Scientist: This site poses an awkward chemical problem: leucines and alanines that want to be buried sit right beside aspartates, a glutamate and an arginine that don't. A binder has to cover the grease without stranding the charge. The target is a DSBA oxidoreductase from Streptomyces, and the binder is a 72-residue helical miniprotein. Here are both chains.

Target sequence: MSETTPPAPVVLDIWCDLQCPDCHQALTDVHALRARYGDRLDVRLRHFPLERHKHAYAAAQAAEEAYAQGVGWPYAEALLARTADLARAGESVLLDVARELGLDAEEFDTALIDGRHLLIVDADQAEGKAIGVTGTPTYVIGDERLDGGKSQEGLRARIEEIADRLVAARG
Starting binder, our first reference: SKKKKLIRKAKFIFEQLSEYSPEIKKVVKETRGESMIDRIEKVLKIFEEEKIPFAGLKKELEKLKKELKKLQ

Folding the sequences together gives this model.
């Protein structure tokens, strides 16, 4: 039976620092790619907190707690819309966004204090470094790593070219 | 108390690292009963020996050690 199991989606990993304004600008492409491919593309947030961004590690942990509470990408997107506020005000922004999204703010604050998500963030960062990520956003799809740093012109088109090929190969 | 919160955080970090490194798992088990400062120092030594690439966890252990020393 040729249709007993649908093919696994193509994975697009996006290595992001949640204090990075360039990652905020990438959201337009992320939304367009999701709309184009639906369930055939799995867009995954991979954490890559940069040393120069004082609150990036805390922001990554906050996104993991939001994911654990069922609201992953909406939380990350809300933080990316506020990178200047995050840089200025730090952890208070993390809690404000959690409250705006209806998350359990007491459990959220506890998770940030006790460090329960540090390994997930560090494992993502270590993997990113091992495959050559040096800045954010960086996209990985199939065999290709694509740097989306200061300029994202043409980047969505290249991702679509690769995704089209990979989806066809699985079909 | 503040000290109890620091110890709780260190234990959460030890649990996470024990899932990654069998040597850390062994050291964490073998050092039960030692001071938390001594236990952190032994775990940090394994970071150096194994070149563990987890900068955030390492930094947090270093911070915990410093804060616990202030409470002695």

Colleague: Nothing here comes from a binding experiment; the structures and the outcomes are all computed. In the starting model, the binder's helix 1 runs along the target's Asp114, Gly115, Arg116 and Leu118. Its Phe54 loop covers the target's Leu119, Ala123 and Ala126, and the start of its helix 4 meets the target's Leu118 and Asp122.

Scientist: Start with helix 1. I'm deciding whether to order the E19K variant. Does it bind the target better or worse than the reference?

Colleague: Worse; predicted binding drops, so the reference stays as it is. The binder's Glu19 only brushes the target's Leu119, and Lys19 finds no steady partner. The visible losses are next door: binder Phe12 comes off Asp114, and binder Gln16 loses Arg116 and its hydrogen bond to the backbone of Gly115. Reversing the charge may disturb those neighbours, though the contacts don't show how.

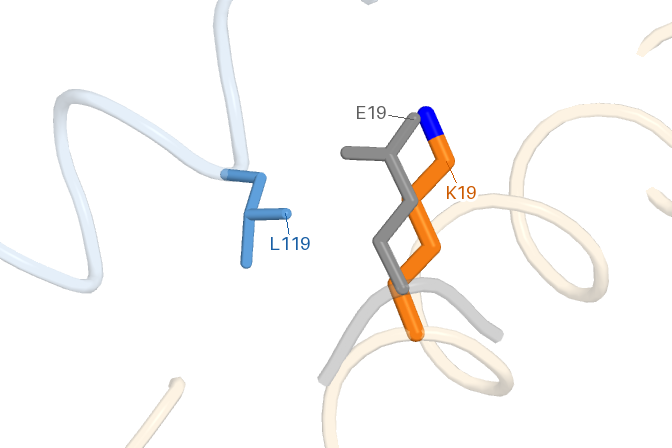
Close-up of E19K, with the old side chain in gray, the new one in orange and the target's Leu119 in blue. These views use one predicted model apiece and draw its polar contacts as dashes; the description keeps to bonds found in a majority of the models.

Scientist: Now helix 4. Is binding impaired by L57I?

Colleague: Not at all; it's predicted to be enhanced, and L57I is carried forward into the reference. Both side chains pack on the target's Leu118, Leu119 and Asp122, and the binder's backbone keeps its hydrogen bond to Asp122. Leucine and isoleucine are equally greasy and differ only in shape, so a slightly better fit is a reasonable guess, but the contact list can't confirm it.

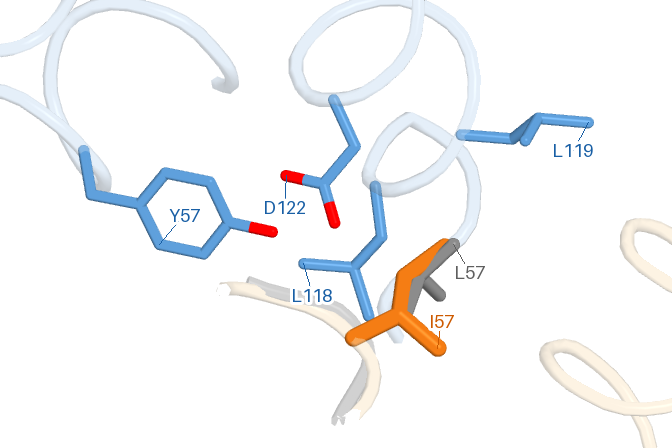
Close-up of L57I beside the target's Tyr57, Leu118, Leu119 and Asp122.

Scientist: Back on helix 1, what's Q16L likely to do to binding?

Colleague: Likely diminish it, according to the prediction, so it's dropped. The binder's Gln16 side chain hydrogen-bonds to the backbone of the target's Gly115, Leu118 and Leu119, and also packs against Arg116 and Leu119. Leu16 keeps only Leu119. Leucine can't hydrogen-bond through its side chain, which probably accounts for much of the loss. Binder Phe12 does pick up Gly115 and Arg116, but that doesn't make up for it.

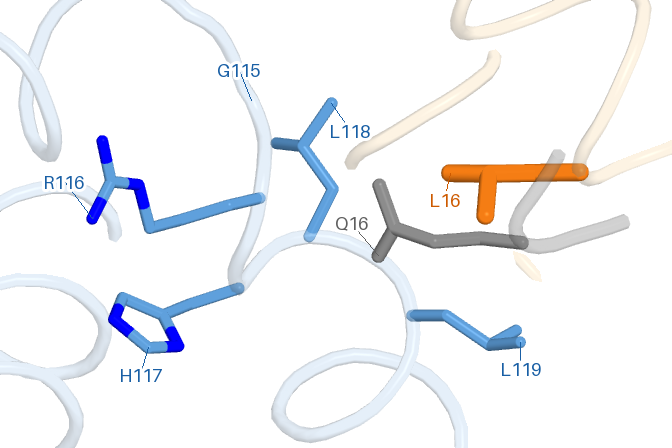
Close-up of Q16L with the target's Gly115, Arg116, His117, Leu118 and Leu119.

Scientist: Gly56 is the residue just before Ile57. Does the G56W variant hold on to the target more tightly?

Colleague: Seemingly not; its predicted grip loosens, and the reference keeps its glycine. That's despite a longer list of contacts. The backbone hydrogen bond to the target's Asp122 survives, while Trp56 adds packing on Pro49, Glu51, Tyr57 and Asp122 and a hydrogen bond to Gln125. My inference is that so large a side chain is hard to fit where there was none.

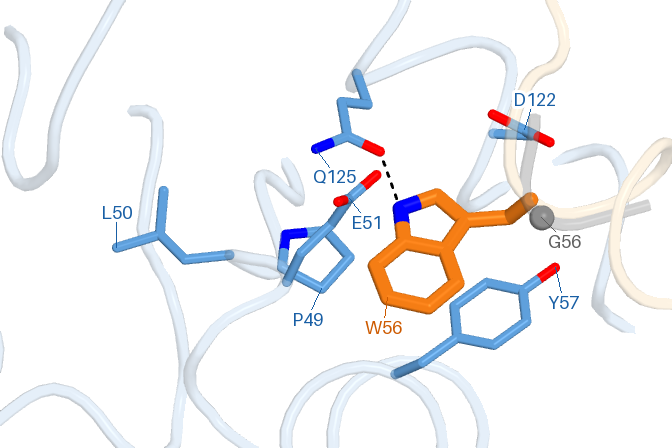
Close-up of G56W with the target's Pro49, Leu50, Glu51, Tyr57, Asp122 and Gln125.

Scientist: And I13T, on helix 1: a gain or a loss for binding, in your view?

Colleague: Seemingly a loss, and the prediction makes it a large one. It isn't kept. The binder's Ile13 packs on the target's Leu118, and Thr13 has no steady contact at all. Threonine is smaller and more polar, so it probably leaves that leucine poorly covered.

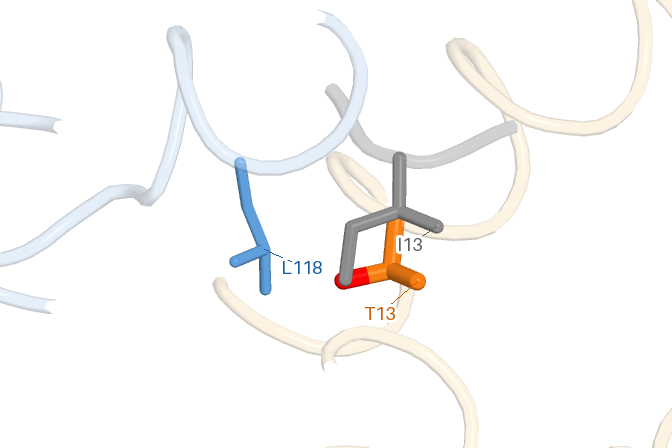
Close-up of I13T beside the target's Leu118.

Scientist: Lys59 is on helix 4. Does K59T improve binding to the target?

Colleague: No, it's predicted to be roughly neutral, and the reference is unchanged. The binder's Lys59 forms a salt bridge with the target's Glu51, and Thr59 touches nothing steadily. Losing an opposite-charge pair at so little cost suggests that this one contributes little, perhaps because water competes for both charges.

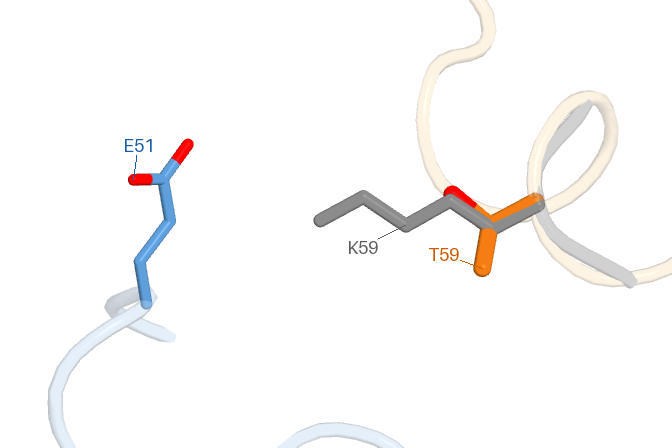
Close-up of K59T beside the target's Glu51.

Scientist: There's another lysine on helix 1. What's K9H likely to do?

Colleague: Likely diminish binding, and by a lot in the prediction, so Lys9 stays. The contacts alone would mislead you. Lys9 packs on the target's Asp114; His9 does too, and adds hydrogen bonds to the backbone of Ile113 and Asp114. What histidine mostly gives up is the full positive charge beside an aspartate, which may be what matters.

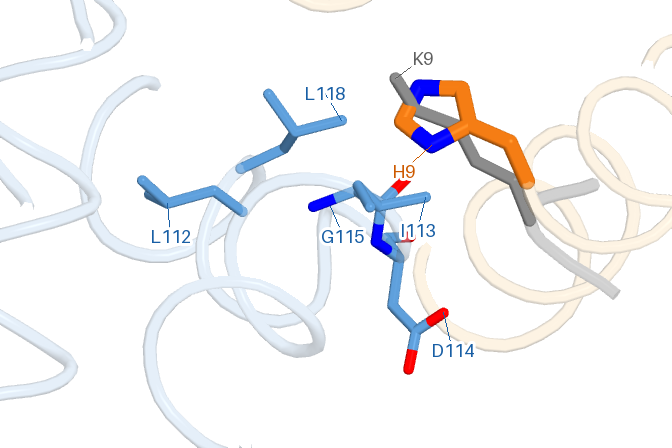
Close-up of K9H with the target's Leu112, Ile113, Asp114, Gly115 and Leu118.

Scientist: Met36 is on helix 3, away from the target. Would M36L be a gain or a loss?

Colleague: Seemingly a gain: predicted binding improves, and M36L joins L57I in the reference. Neither Met36 nor Leu36 has a steady contact with the target, so any effect must be indirect. In the new model the binder's Arg8 packs on Asp114 and its Phe12 on Arg116. Leu36 may subtly change how the binder's own helices sit together, but the contacts don't settle that.

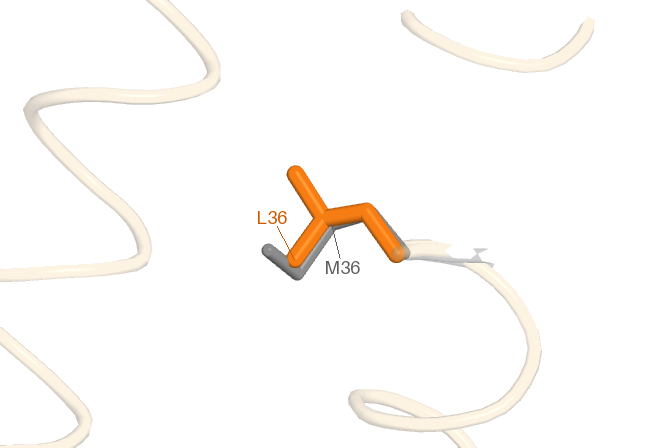
Close-up of M36L, where no target residue is close enough to be drawn.

Scientist: Let me return to position 9 with a greasy side chain. Is binding impaired by K9I?

Colleague: Yes, badly impaired in the prediction, and it's set aside. Ile9 still packs on the target's Asp114 and adds Ile113, while binder Gln16 loses its hydrogen bond to the backbone of Leu118. As with histidine, the positive charge next to Asp114 is gone, and extra packing doesn't compensate. Two quite different replacements failing here makes the charge a plausible reason.

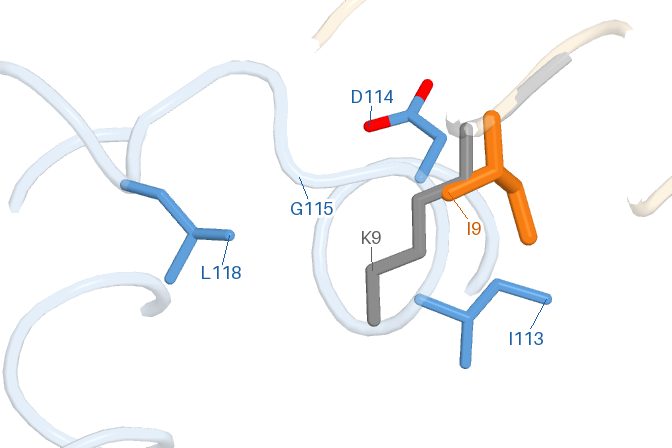
Close-up of K9I with the target's Ile113, Asp114, Gly115 and Leu118.

Scientist: Then K5R, near the start of helix 1. Does it bind better or worse than the reference?

Colleague: Neither; it's predicted to be about the same, so Lys5 remains. Lys5 only grazes the target's Ile113, and Arg5 has no steady contact. The positive charge is kept and there was little contact to lose, which fits a flat result.

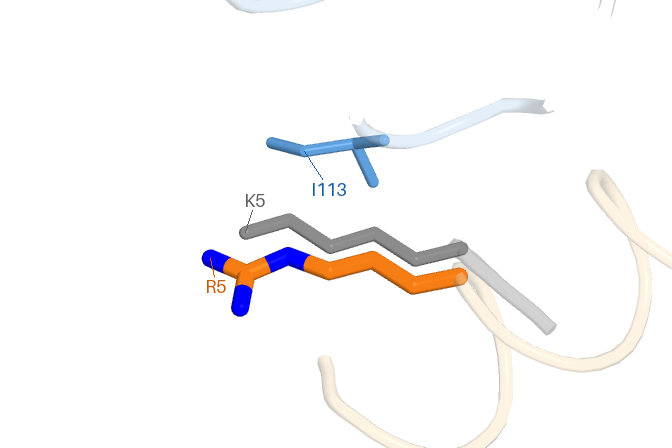
Close-up of K5R beside the target's Ile113.

Scientist: Position 57 again, this time with an aromatic. Does I57F improve binding?

Colleague: No, it makes predicted binding much worse, and Ile57 stays. Phe57 packs on the same three target residues, Leu118, Leu119 and Asp122, and the backbone hydrogen bond to Asp122 holds. The one listed loss is binder Arg8 coming away from Asp114, which hardly explains so large a drop. Phenylalanine's bulkier ring may simply fit this spot badly.

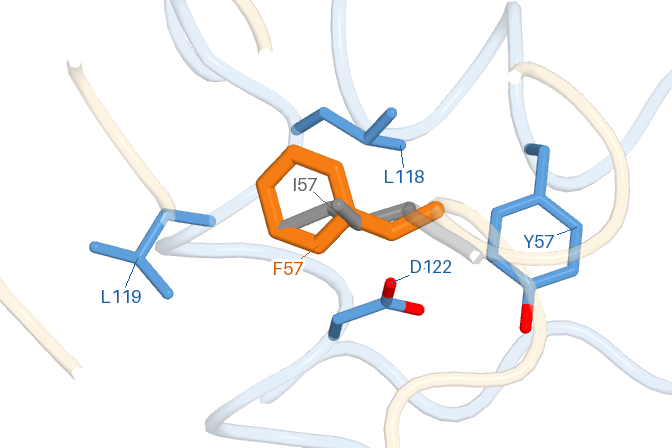
Close-up of I57F with the target's Tyr57, Leu118, Leu119 and Asp122.

Scientist: And its neighbour: does the G56Y variant hold on more tightly?

Colleague: Seemingly not; its predicted grip loosens a great deal, and Gly56 is retained. Tyr56 gains packing on the target's Tyr57 and Leu118 and keeps the backbone hydrogen bond to Asp122. As with tryptophan, new contacts come with weaker predicted binding, which again points to bulk as the likely problem.

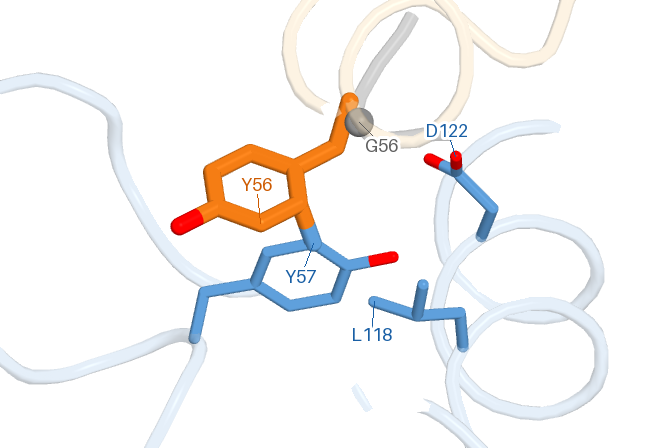
Close-up of G56Y with the target's Tyr57, Leu118 and Asp122.

Scientist: Glu60 sits over Leu118, so a leucine there sounds natural. Is E60L better or worse?

Colleague: Worse; predicted binding drops sharply, and Glu60 stays. Leu60 still packs on the target's Leu118, but other contacts slip: binder Ile13 leaves Leu118, Gln16 loses its hydrogen bond to that residue's backbone, and Phe54 leaves Ala126. Lys9 gains a hydrogen bond to the backbone of Ile113. Swapping a charge for grease evidently isn't enough here, though why the neighbours shift isn't clear.

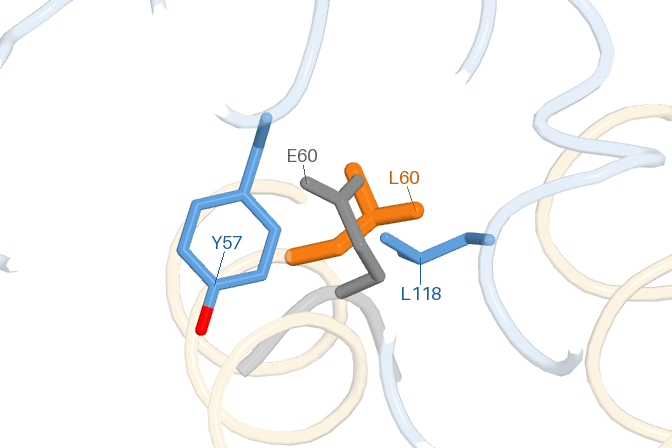
Close-up of E60L beside the target's Tyr57 and Leu118.

Scientist: What is F12N, on helix 1, likely to do to binding?

Colleague: Likely enhance it, the prediction says, and F12N goes into the reference. The binder's Phe12 packs on the target's Asp114 and Arg116. Asn12 gives up that packing, but its side chain hydrogen-bonds to the backbone of Asp114, and binder Lys9 now also packs on Gly115. A small polar side chain probably suits this charged, polar stretch better than an aromatic ring.

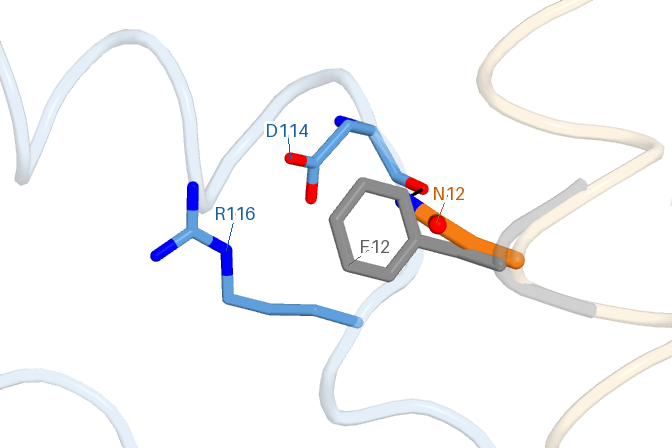
Close-up of F12N with the target's Asp114 and Arg116.

Scientist: With the surroundings changed, Q16L deserves another look. Is binding impaired by it now?

Colleague: Yes, and heavily, in the prediction; Gln16 stays. The same hydrogen bonds to the backbone of Gly115, Leu118 and Leu119 disappear, as does the packing on Arg116, leaving Leu16 on Leu119 alone. Lys9 also loses Gly115. The earlier round gave a milder loss, but the likely reason is the same: leucine can't replace those hydrogen bonds.

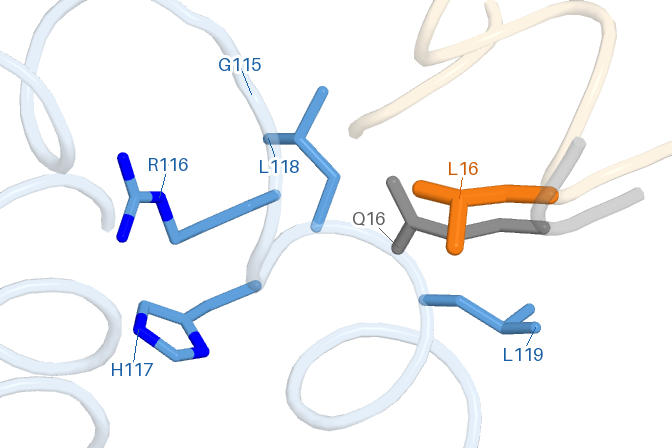
Close-up of Q16L in the updated reference, with the target's Gly115, Arg116, His117, Leu118 and Leu119.

Scientist: So which design do we end up with?

Colleague: The reference carrying L57I, M36L and F12N is the best overall, and its predicted binding is far better than the starting design's.

Final binder: SKKKKLIRKAKNIFEQLSEYSPEIKKVVKETRGESLIDRIEKVLKIFEEEKIPFAGIKKELEKLKKELKKLQ

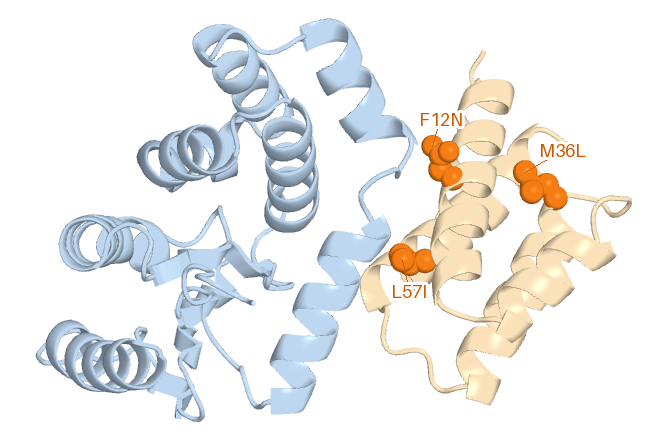
The whole final complex, with the target in pale blue, the binder in pale orange and the side chains that differ from the start as orange spheres.

Scientist: What does this target want from a binder, then?

Colleague: The predictions favor matching each part of the surface separately. Over the target's Leu118 and Leu119, use aliphatic side chains: isoleucine at binder position 13, and at 57, where isoleucine beats leucine and phenylalanine does badly. Along Asp114 to Arg116, go polar: keep Lys9, asparagine at 12, and Gln16 for its hydrogen bonds to the backbone.

Scientist: And what should I avoid?

Colleague: Bulky aromatics at Gly56, even when they add contacts, and leucine at 16 or 60, however greasy the neighbourhood looks. Reversing the charge at Glu19 is also disfavored. Positions 5 and 59 look tolerant, from one mutation each. Pro53 and Phe54 cover the target's alanines in the model, but neither is varied, so their importance is only presumed. And M36L is a reminder that a residue far from the target can matter, even when the contacts don't say why.